User: The target is an ASCH domain-containing protein from Lactobacillaceae.

Target sequence: MTNEEFFQAAKDSGVVPADAKLQSSFQFGVEADELAALVLKGKKTATASALELYQIDNYPLPEEGAFDIVLNSADEPVCVIQNDGVVIETYNNVSRFHAAAEGEGDLSLAYWRRVHEAFFTEEFEKANLTFDPDQTPIVLESFHMVYPGFDLN

Starting minibinder sequence: DREEAEEIVRYHLPRKRILEVEELPSDEAPAYRVILEDAEGRRYRVLLLILRENGDAYAQYQIERLPQ

Predicted complex (target, then binder):
């Protein structure tokens, strides 16, 4: 099933407005299958990206209210998410609420910082940029899955 | 608790203002209905469950825009 067909199915089910546009489709970074599964469980409702890497790739920032498709490691659509908020913080100002919303490990800020400091340091070195935890701006997105969705009851 | 639910909602929906919080009956996990308003006066209903794993809380939630 193509991304366009998958998004149309979400519209046909009534959970996505008929006139909505798809902002993007993407895999989460490392472990795309595992992270997509966390979204399907409702455990992952946030992600973090480096602002400077967005700028290098000439990507527009994500928009509040926009719809995206999460892909698995085979580039197949898994779910549709809707963005609930976009905030830019320096890395060291990222809160424990964000860490828990990413759904990884023991959900702690300490775990999140250990993993993401290593990740961003490596990604910035590859891009010939300097990662500075006190200064580097991080794009924080919150979101929720809308399709296939799940019943909270 | 209610304060935790509000903090979680403020984190996830930073550009919306909380108008009401109601705890819902639930046997499995604390559940809340939250009414919010954005800067244009549009209203939303959030239904959320607060779940814990290894000491920290996360939320499963759905949002519906209200007709107004």
């Amino acid at each position: 099933m193509t991304n366009e067909e998958f998004f149309q199915a979400a519209k046909d089910s009534g959970v996505v407005p008929a006139d909505a546009k798809l902002q993007s489709s993407f895999q989460f970074g490392v472990e795309a299958d595992e992270l997509a599964a966390l979204v399907l469980k409702g455990k992952k409702t946030a992600t973090a990206s480096a602002l400077e890497l967005y700028q290098i790739d000439n990507y527009p920032l994500p928009e509040e209210g926009a719809f995206d498709i999460v892909l698995n490691s085979a580039d197949e659509p898994v779910c549709v998410i809707q963005n609930d908020g976009v905030v830019i913080e320096t890395y060291n100002n990222v809160s424990r609420f964000h860490a828990a919303a990413e759904g990884e490990g023991d959900l702690s800020l300490a775990y999140w910082r250990r993993v993401h400091e290593a990740f961003f340091t490596e990604e910035f070195e590859k891009a010939n940029l300097t990662f500075d935890p006190d200064q580097t701006p991080i794009v924080l997105e919150s979101f929720h899955m809308v399709y296939p969705g799940f019943d909270l009851n | 608790d209610r304060e935790e639910a509000e903090e979680i909602v403020r984190y996830h929906l930073p550009r919306k203002r909380i108008l009401e919080v109601e705890e819902l009956p639930s046997d499995e996990a604390p559940a809340y209905r939250v009414i919010l308003e954005d800067a244009e006066g549009r209203r939303y209903r959030v239904l959320l469950l607060i779940l814990r794993e290894n000491g920290d809380a996360y939320a499963q939630y759905q949002i519906e825009r209200l007709p107004q």

Advisor: Every structure and binding outcome here comes from prediction, and nothing is measured.

User: What does p.Tyr58Trp do to the starting binder?

Advisor: It is predicted to impair binding severely, so the starting design remains the template, the best so far. Binder Tyr58, on strand 4, lies against target Lys43 and Leu107. Tryptophan keeps Lys43 but trades Leu107 for Gly42. Binder Leu47 gains target Leu152, while binder Pro14, Arg15 and Asp56 each lose packing, suggesting that the larger ring unsettles the wider interface.

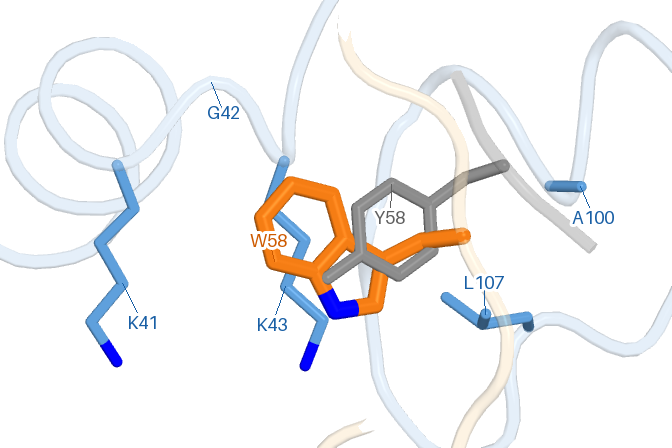
Close-up of p.Tyr58Trp near target Gly42, Lys43 and Leu107, with the old side chain gray, the new one orange and target residues blue. Here and below, any dashes link polar atoms that lie close in one sampled model; the description keeps to bonds found in a majority of the models.

User: What about p.Gln60Lys, on the same strand?

Advisor: This mutation is expected to enhance affinity and enters the template. Glutamine hydrogen-bonds to the backbone of target Lys41 and touches Gly42 and Phe150. Lysine gives up the bond, keeps the packing and also reaches Leu152, while binder Tyr11 loses target Ala101. Lysine's long hydrocarbon stem may suit this nonpolar patch better.

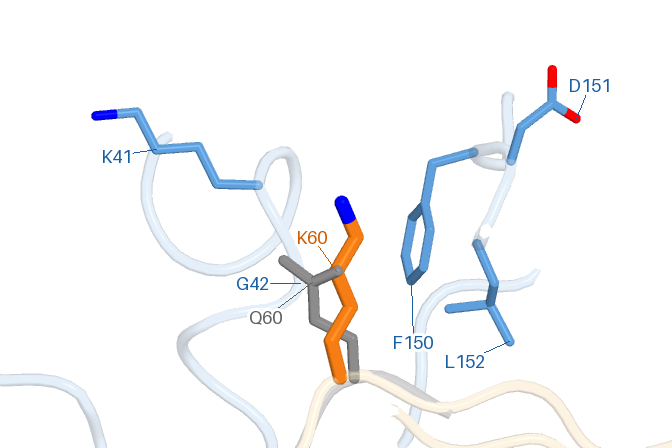
Close-up of p.Gln60Lys with target Lys41, Gly42, Phe150 and Leu152.

User: And p.Arg15Ser, in the loop after helix 1?

Advisor: Predicted binding stays about level, and the template keeps arginine. Its salt bridge and packing with target Glu64 give way to a serine hydrogen bond, which apparently suffices. Elsewhere, binder Gln62 switches its hydrogen bond from the backbone of target Phe150 to that of Met145.

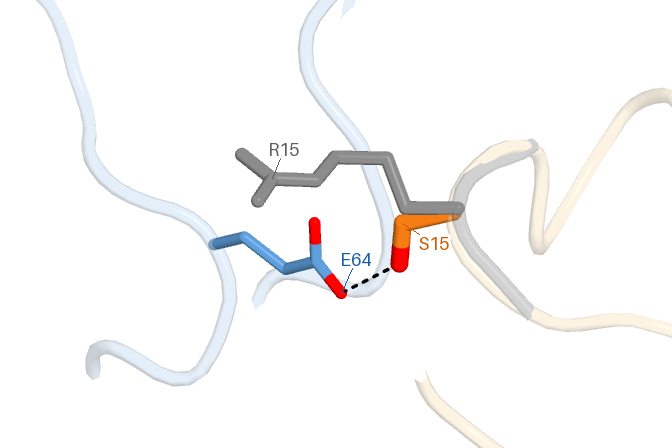
Close-up of p.Arg15Ser with target Glu64.

User: How does p.Ala59Asn fare?

Advisor: The variant is expected to be a much weaker binder and is dropped. Both side chains at this strand 4 position only graze target Gly42 and Thr45, and binder Glu7 even gains a salt bridge to target Arg96. The contacts don't explain the loss, though asparagine's generally poor fit in strands could contribute.

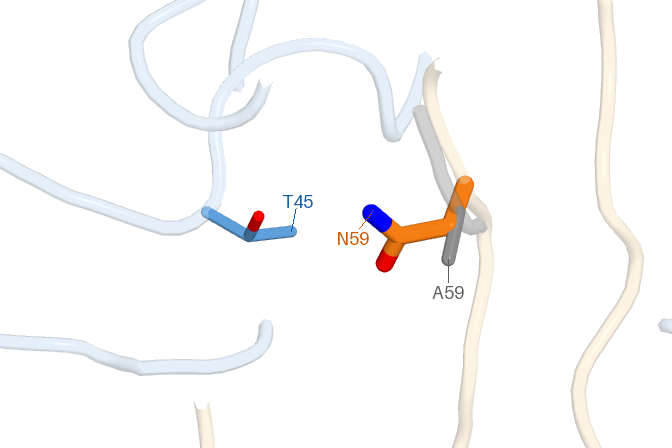
Close-up of p.Ala59Asn with target Thr45.

User: What happens with p.Leu49Arg, on strand 3?

Advisor: Little change in affinity is predicted, so leucine stays. It rests against target Leu152, near the end of that chain. Arginine preserves the contact and adds a hydrogen bond to the Leu152 backbone, with no evident benefit.

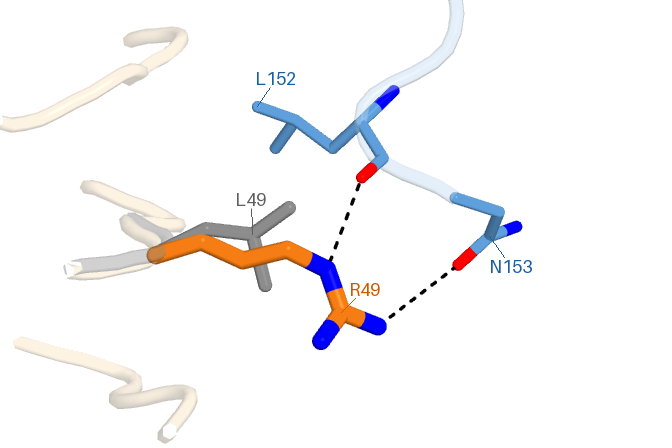
Close-up of p.Leu49Arg with target Leu152 and Asn153.

User: Does p.Glu7Asp matter?

Advisor: It is expected neither to help nor to hurt, and is not carried forward. Glutamate and the shorter aspartate both lean from the binder's helix 1 onto target Phe97, so the extra length seems unnecessary.

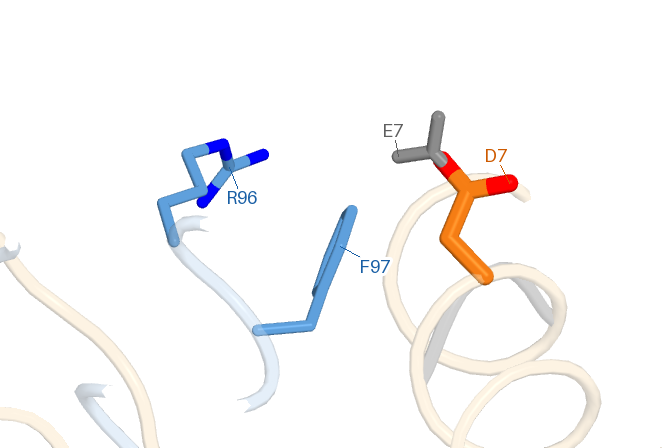
Close-up of p.Glu7Asp with target Arg96 and Phe97.

User: What is the effect of p.Leu13Phe?

Advisor: It is predicted to boost binding, and the template now carries Phe13 and Lys60. Leucine and phenylalanine both reach from the binder's loop to target Asp84, although binder Tyr61 loses its own packing there. With no new partner, the contacts leave the gain unexplained. Perhaps the broad ring fills the space more snugly.

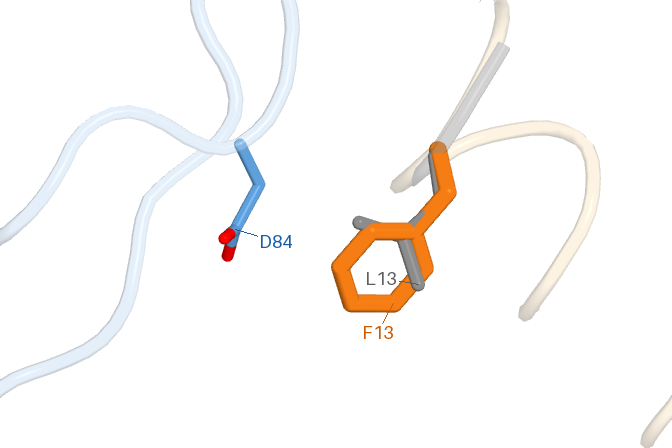
Close-up of p.Leu13Phe with target Asp84.

User: And p.Tyr11Gln, in helix 1?

Advisor: This one is expected to reduce affinity, so tyrosine is retained. It nestles among target Ala46, Phe97, His98 and Ala101 and hydrogen-bonds to His98. Glutamine still touches Phe97 and His98, but bonds to Ser95 instead and loses both alanines. A slim amide probably cannot fill this site as a ring does.

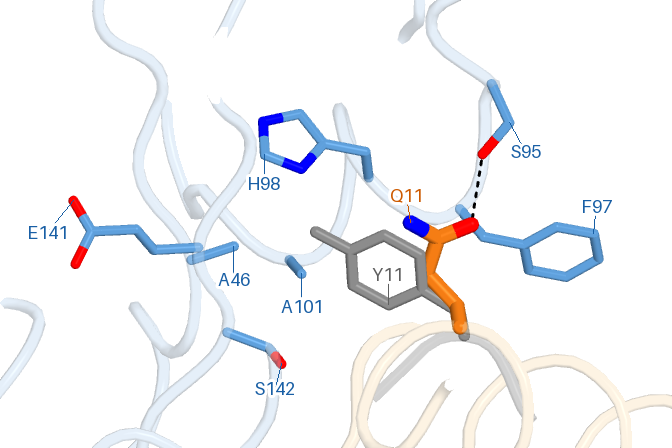
Close-up of p.Tyr11Gln with target Ala46, Ser95, Phe97, His98 and Ala101.

User: How about p.Asp56Ile, on strand 4?

Advisor: The predictions say it improves binding, and Ile56 joins the template. Aspartate touches target Leu107, whereas isoleucine covers Ser108 as well, and binder Asn54 gains a hydrogen bond to the backbone of target Asp106. The benefit may come from wider coverage of this target loop, or from removing a negative charge near Leu107 and the acidic Asp106.

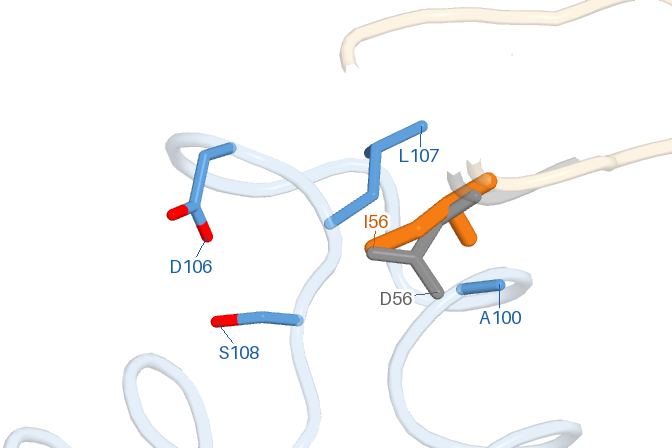
Close-up of p.Asp56Ile with target Asp106, Leu107 and Ser108.

User: What does p.Val46Ala do?

Advisor: Modelled affinity is essentially unchanged, and valine stays. Neither side chain at this strand 3 position makes lasting contact with the target, so trimming it leaves the interface alone.

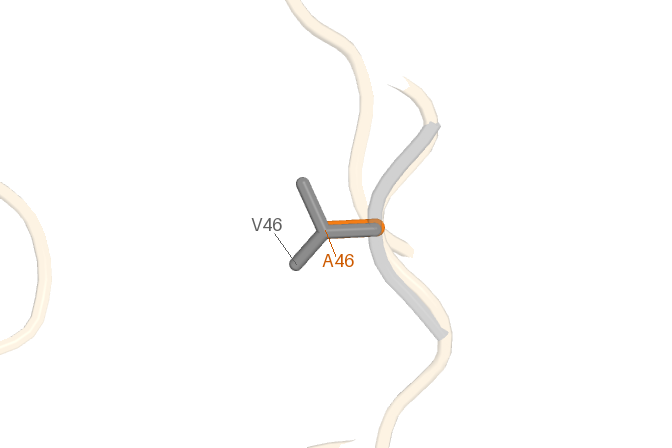
Close-up of p.Val46Ala, with no target residue near enough to draw.

User: And p.Asn54Gly?

Advisor: The variant is expected to bind about as well as the template, which keeps asparagine. That binder loop residue touches target Asp106 and hydrogen-bonds to its backbone, while glycine holds no stable contact. The bond therefore looks dispensable and is unlikely to explain the gain from Ile56.

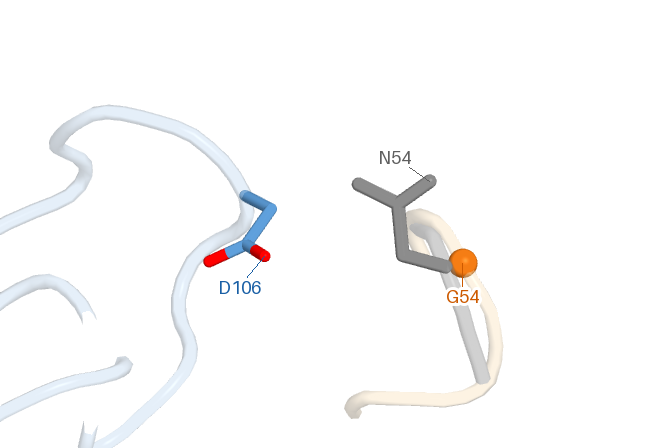
Close-up of p.Asn54Gly with target Asp106.

User: What comes of p.Leu47Val, on strand 3?

Advisor: No appreciable shift in binding is predicted, so the template stands. Leucine only brushes target Leu152, and valine sits more firmly against it. Extra contact with this end of the target seems to count for little here.

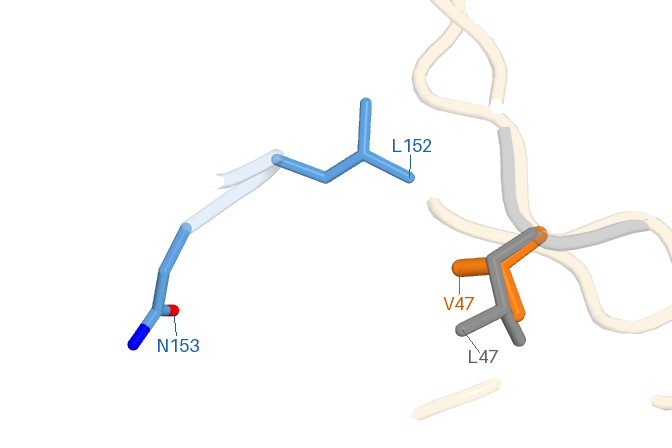
Close-up of p.Leu47Val with target Leu152 and Asn153.

User: How does p.Phe13Asn compare?

Advisor: It is predicted to diminish binding sharply, and phenylalanine remains. Where the ring presses against target Asp84, asparagine hardly reaches it. Binder Tyr61 loses its hydrogen bond to Asp84 and its packing with Thr45, and binder Ile8 leaves target Phe97. New contacts from binder His12 to target Thr45 and binder Leu47 to target Leu152 do not compensate. With leucine intermediate, the series suggests that nonpolar bulk here supports neighbouring contacts.

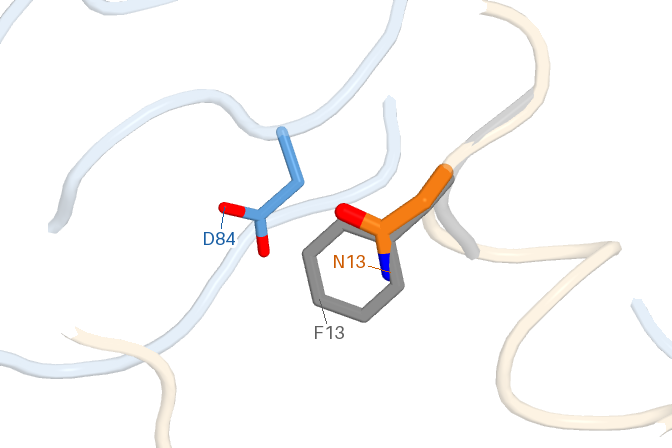
Close-up of p.Phe13Asn with target Asp84.

User: What about p.Arg15Ser on the current template?

Advisor: Again the expected effect is neutral, and arginine is kept. Serine replaces the salt bridge and packing at target Glu64 with a hydrogen bond, this time without changes elsewhere. Binder Lys16 also pairs with Glu64, which may make the arginine's charge redundant.

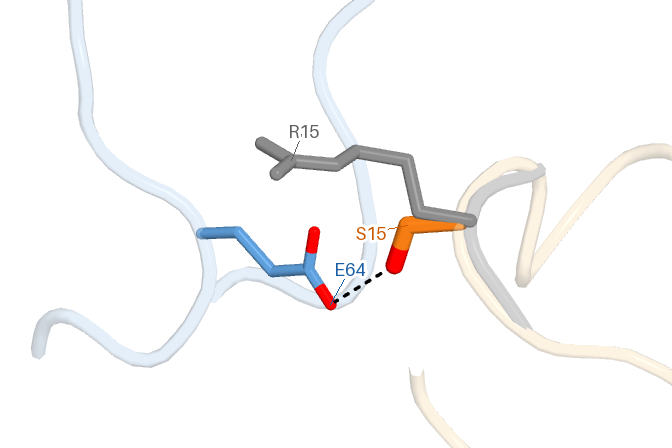
Close-up of p.Arg15Ser with target Glu64.

User: And p.Leu49Asp?

Advisor: Affinity is predicted to hold roughly steady, leaving the template as it is. Aspartate maintains leucine's contact with target Leu152 and adds a hydrogen bond to the Asn153 backbone. Since nonpolar, positive and negative side chains perform alike, this position appears permissive.

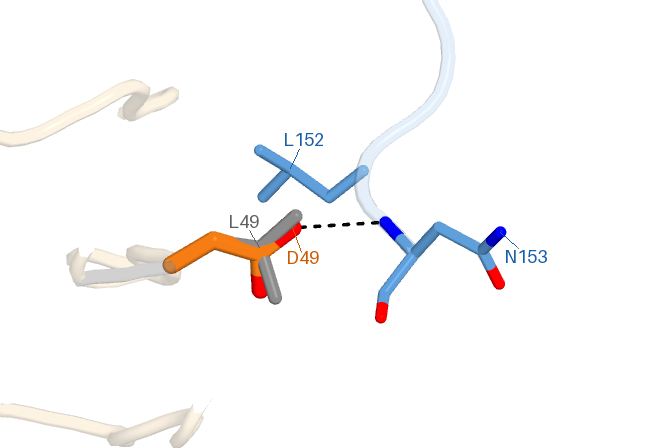
Close-up of p.Leu49Asp with target Leu152 and Asn153.

User: What does p.Ile56His do?

Advisor: It is expected to make little difference, so isoleucine stays. Histidine covers the same target residues, Leu107 and Ser108, although binder Asn54 loses its bond to target Asp106. Covering that loop without a negative charge seems to matter more than being strictly hydrophobic.

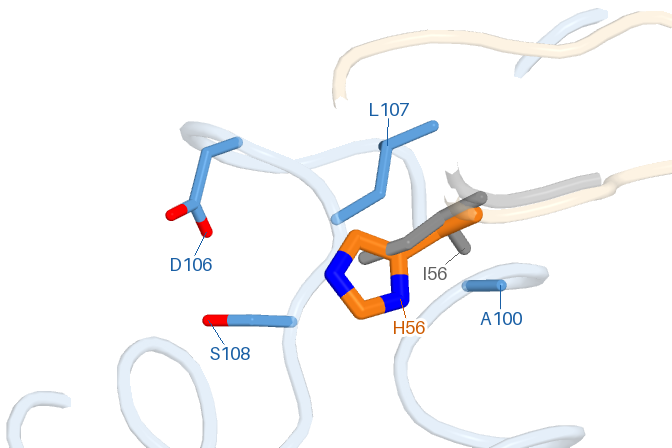
Close-up of p.Ile56His with target Asp106, Leu107 and Ser108.

User: How does p.Ile8Val fare?

Advisor: Predicted binding is much the same, and the mutation is not adopted. Isoleucine, in helix 1, rests on target Phe97, while the shorter valine only skims it. Binder Glu7 and Tyr11 also contact that ring, which may cushion the loss.

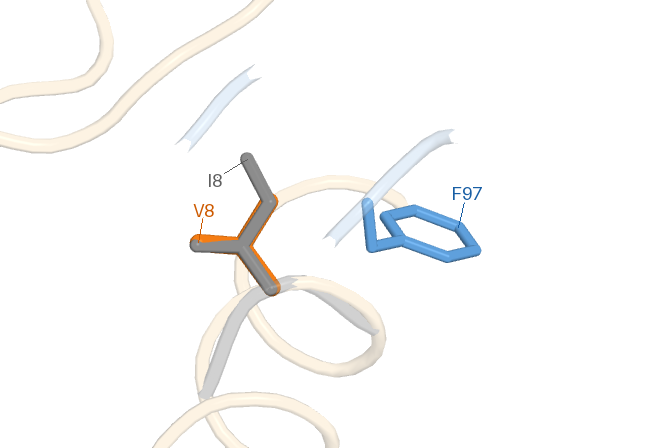
Close-up of p.Ile8Val with target Phe97.

User: Which design is best overall?

Advisor: The template carrying p.Leu13Phe, p.Asp56Ile and p.Gln60Lys is expected to be a far stronger binder than the start, and its interface is predicted with confidence. In its model, binder Tyr11 again touches target Ala101 and binder Tyr61 again lies against target Asp84, while binder Lys60 no longer reaches target Leu152, so that contact is an uncertain explanation for lysine's benefit.

Final sequence: DREEAEEIVRYHFPRKRILEVEELPSDEAPAYRVILEDAEGRRYRVLLLILRENGIAYAKYQIERLPQ

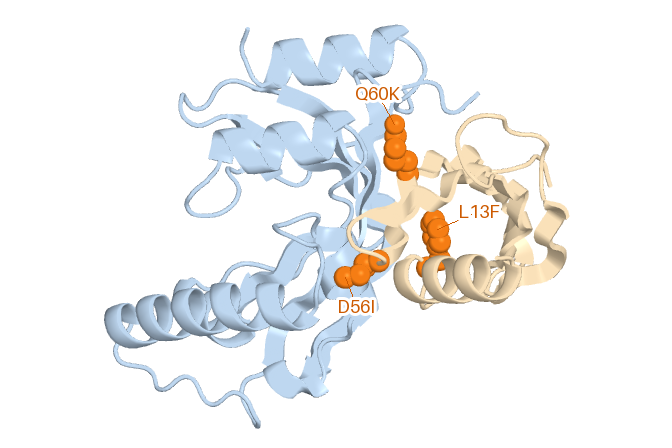
The whole final complex, with the target pale blue, the binder pale orange and side chains that differ from the start as orange spheres.

User: What does this target want from a binder?

Advisor: The predictions favor aromatic rings at binder positions 11 and 13: tyrosine among target Ala46, Phe97, His98 and Ala101, and phenylalanine against target Asp84. On the binder's strand 4, they favor isoleucine or histidine at 56 over target Leu107 and Ser108, tyrosine at 58 against Lys43 and Leu107, alanine at 59, and lysine at 60 beside Gly42 and Phe150.

Binder His12 and Tyr61 supply hydrogen bonds around target Thr45, Asp84, Ser142 and Phe143, though no trial tests them directly. Binder positions 7, 8, 15, 46, 47, 49 and 54 tolerate the substitutions tried, and an added hydrogen bond does not by itself promise a gain.

The predictions disfavor glutamine at 11, aspartate at 56 and, most strongly, asparagine at 13 or 59 and tryptophan at 58.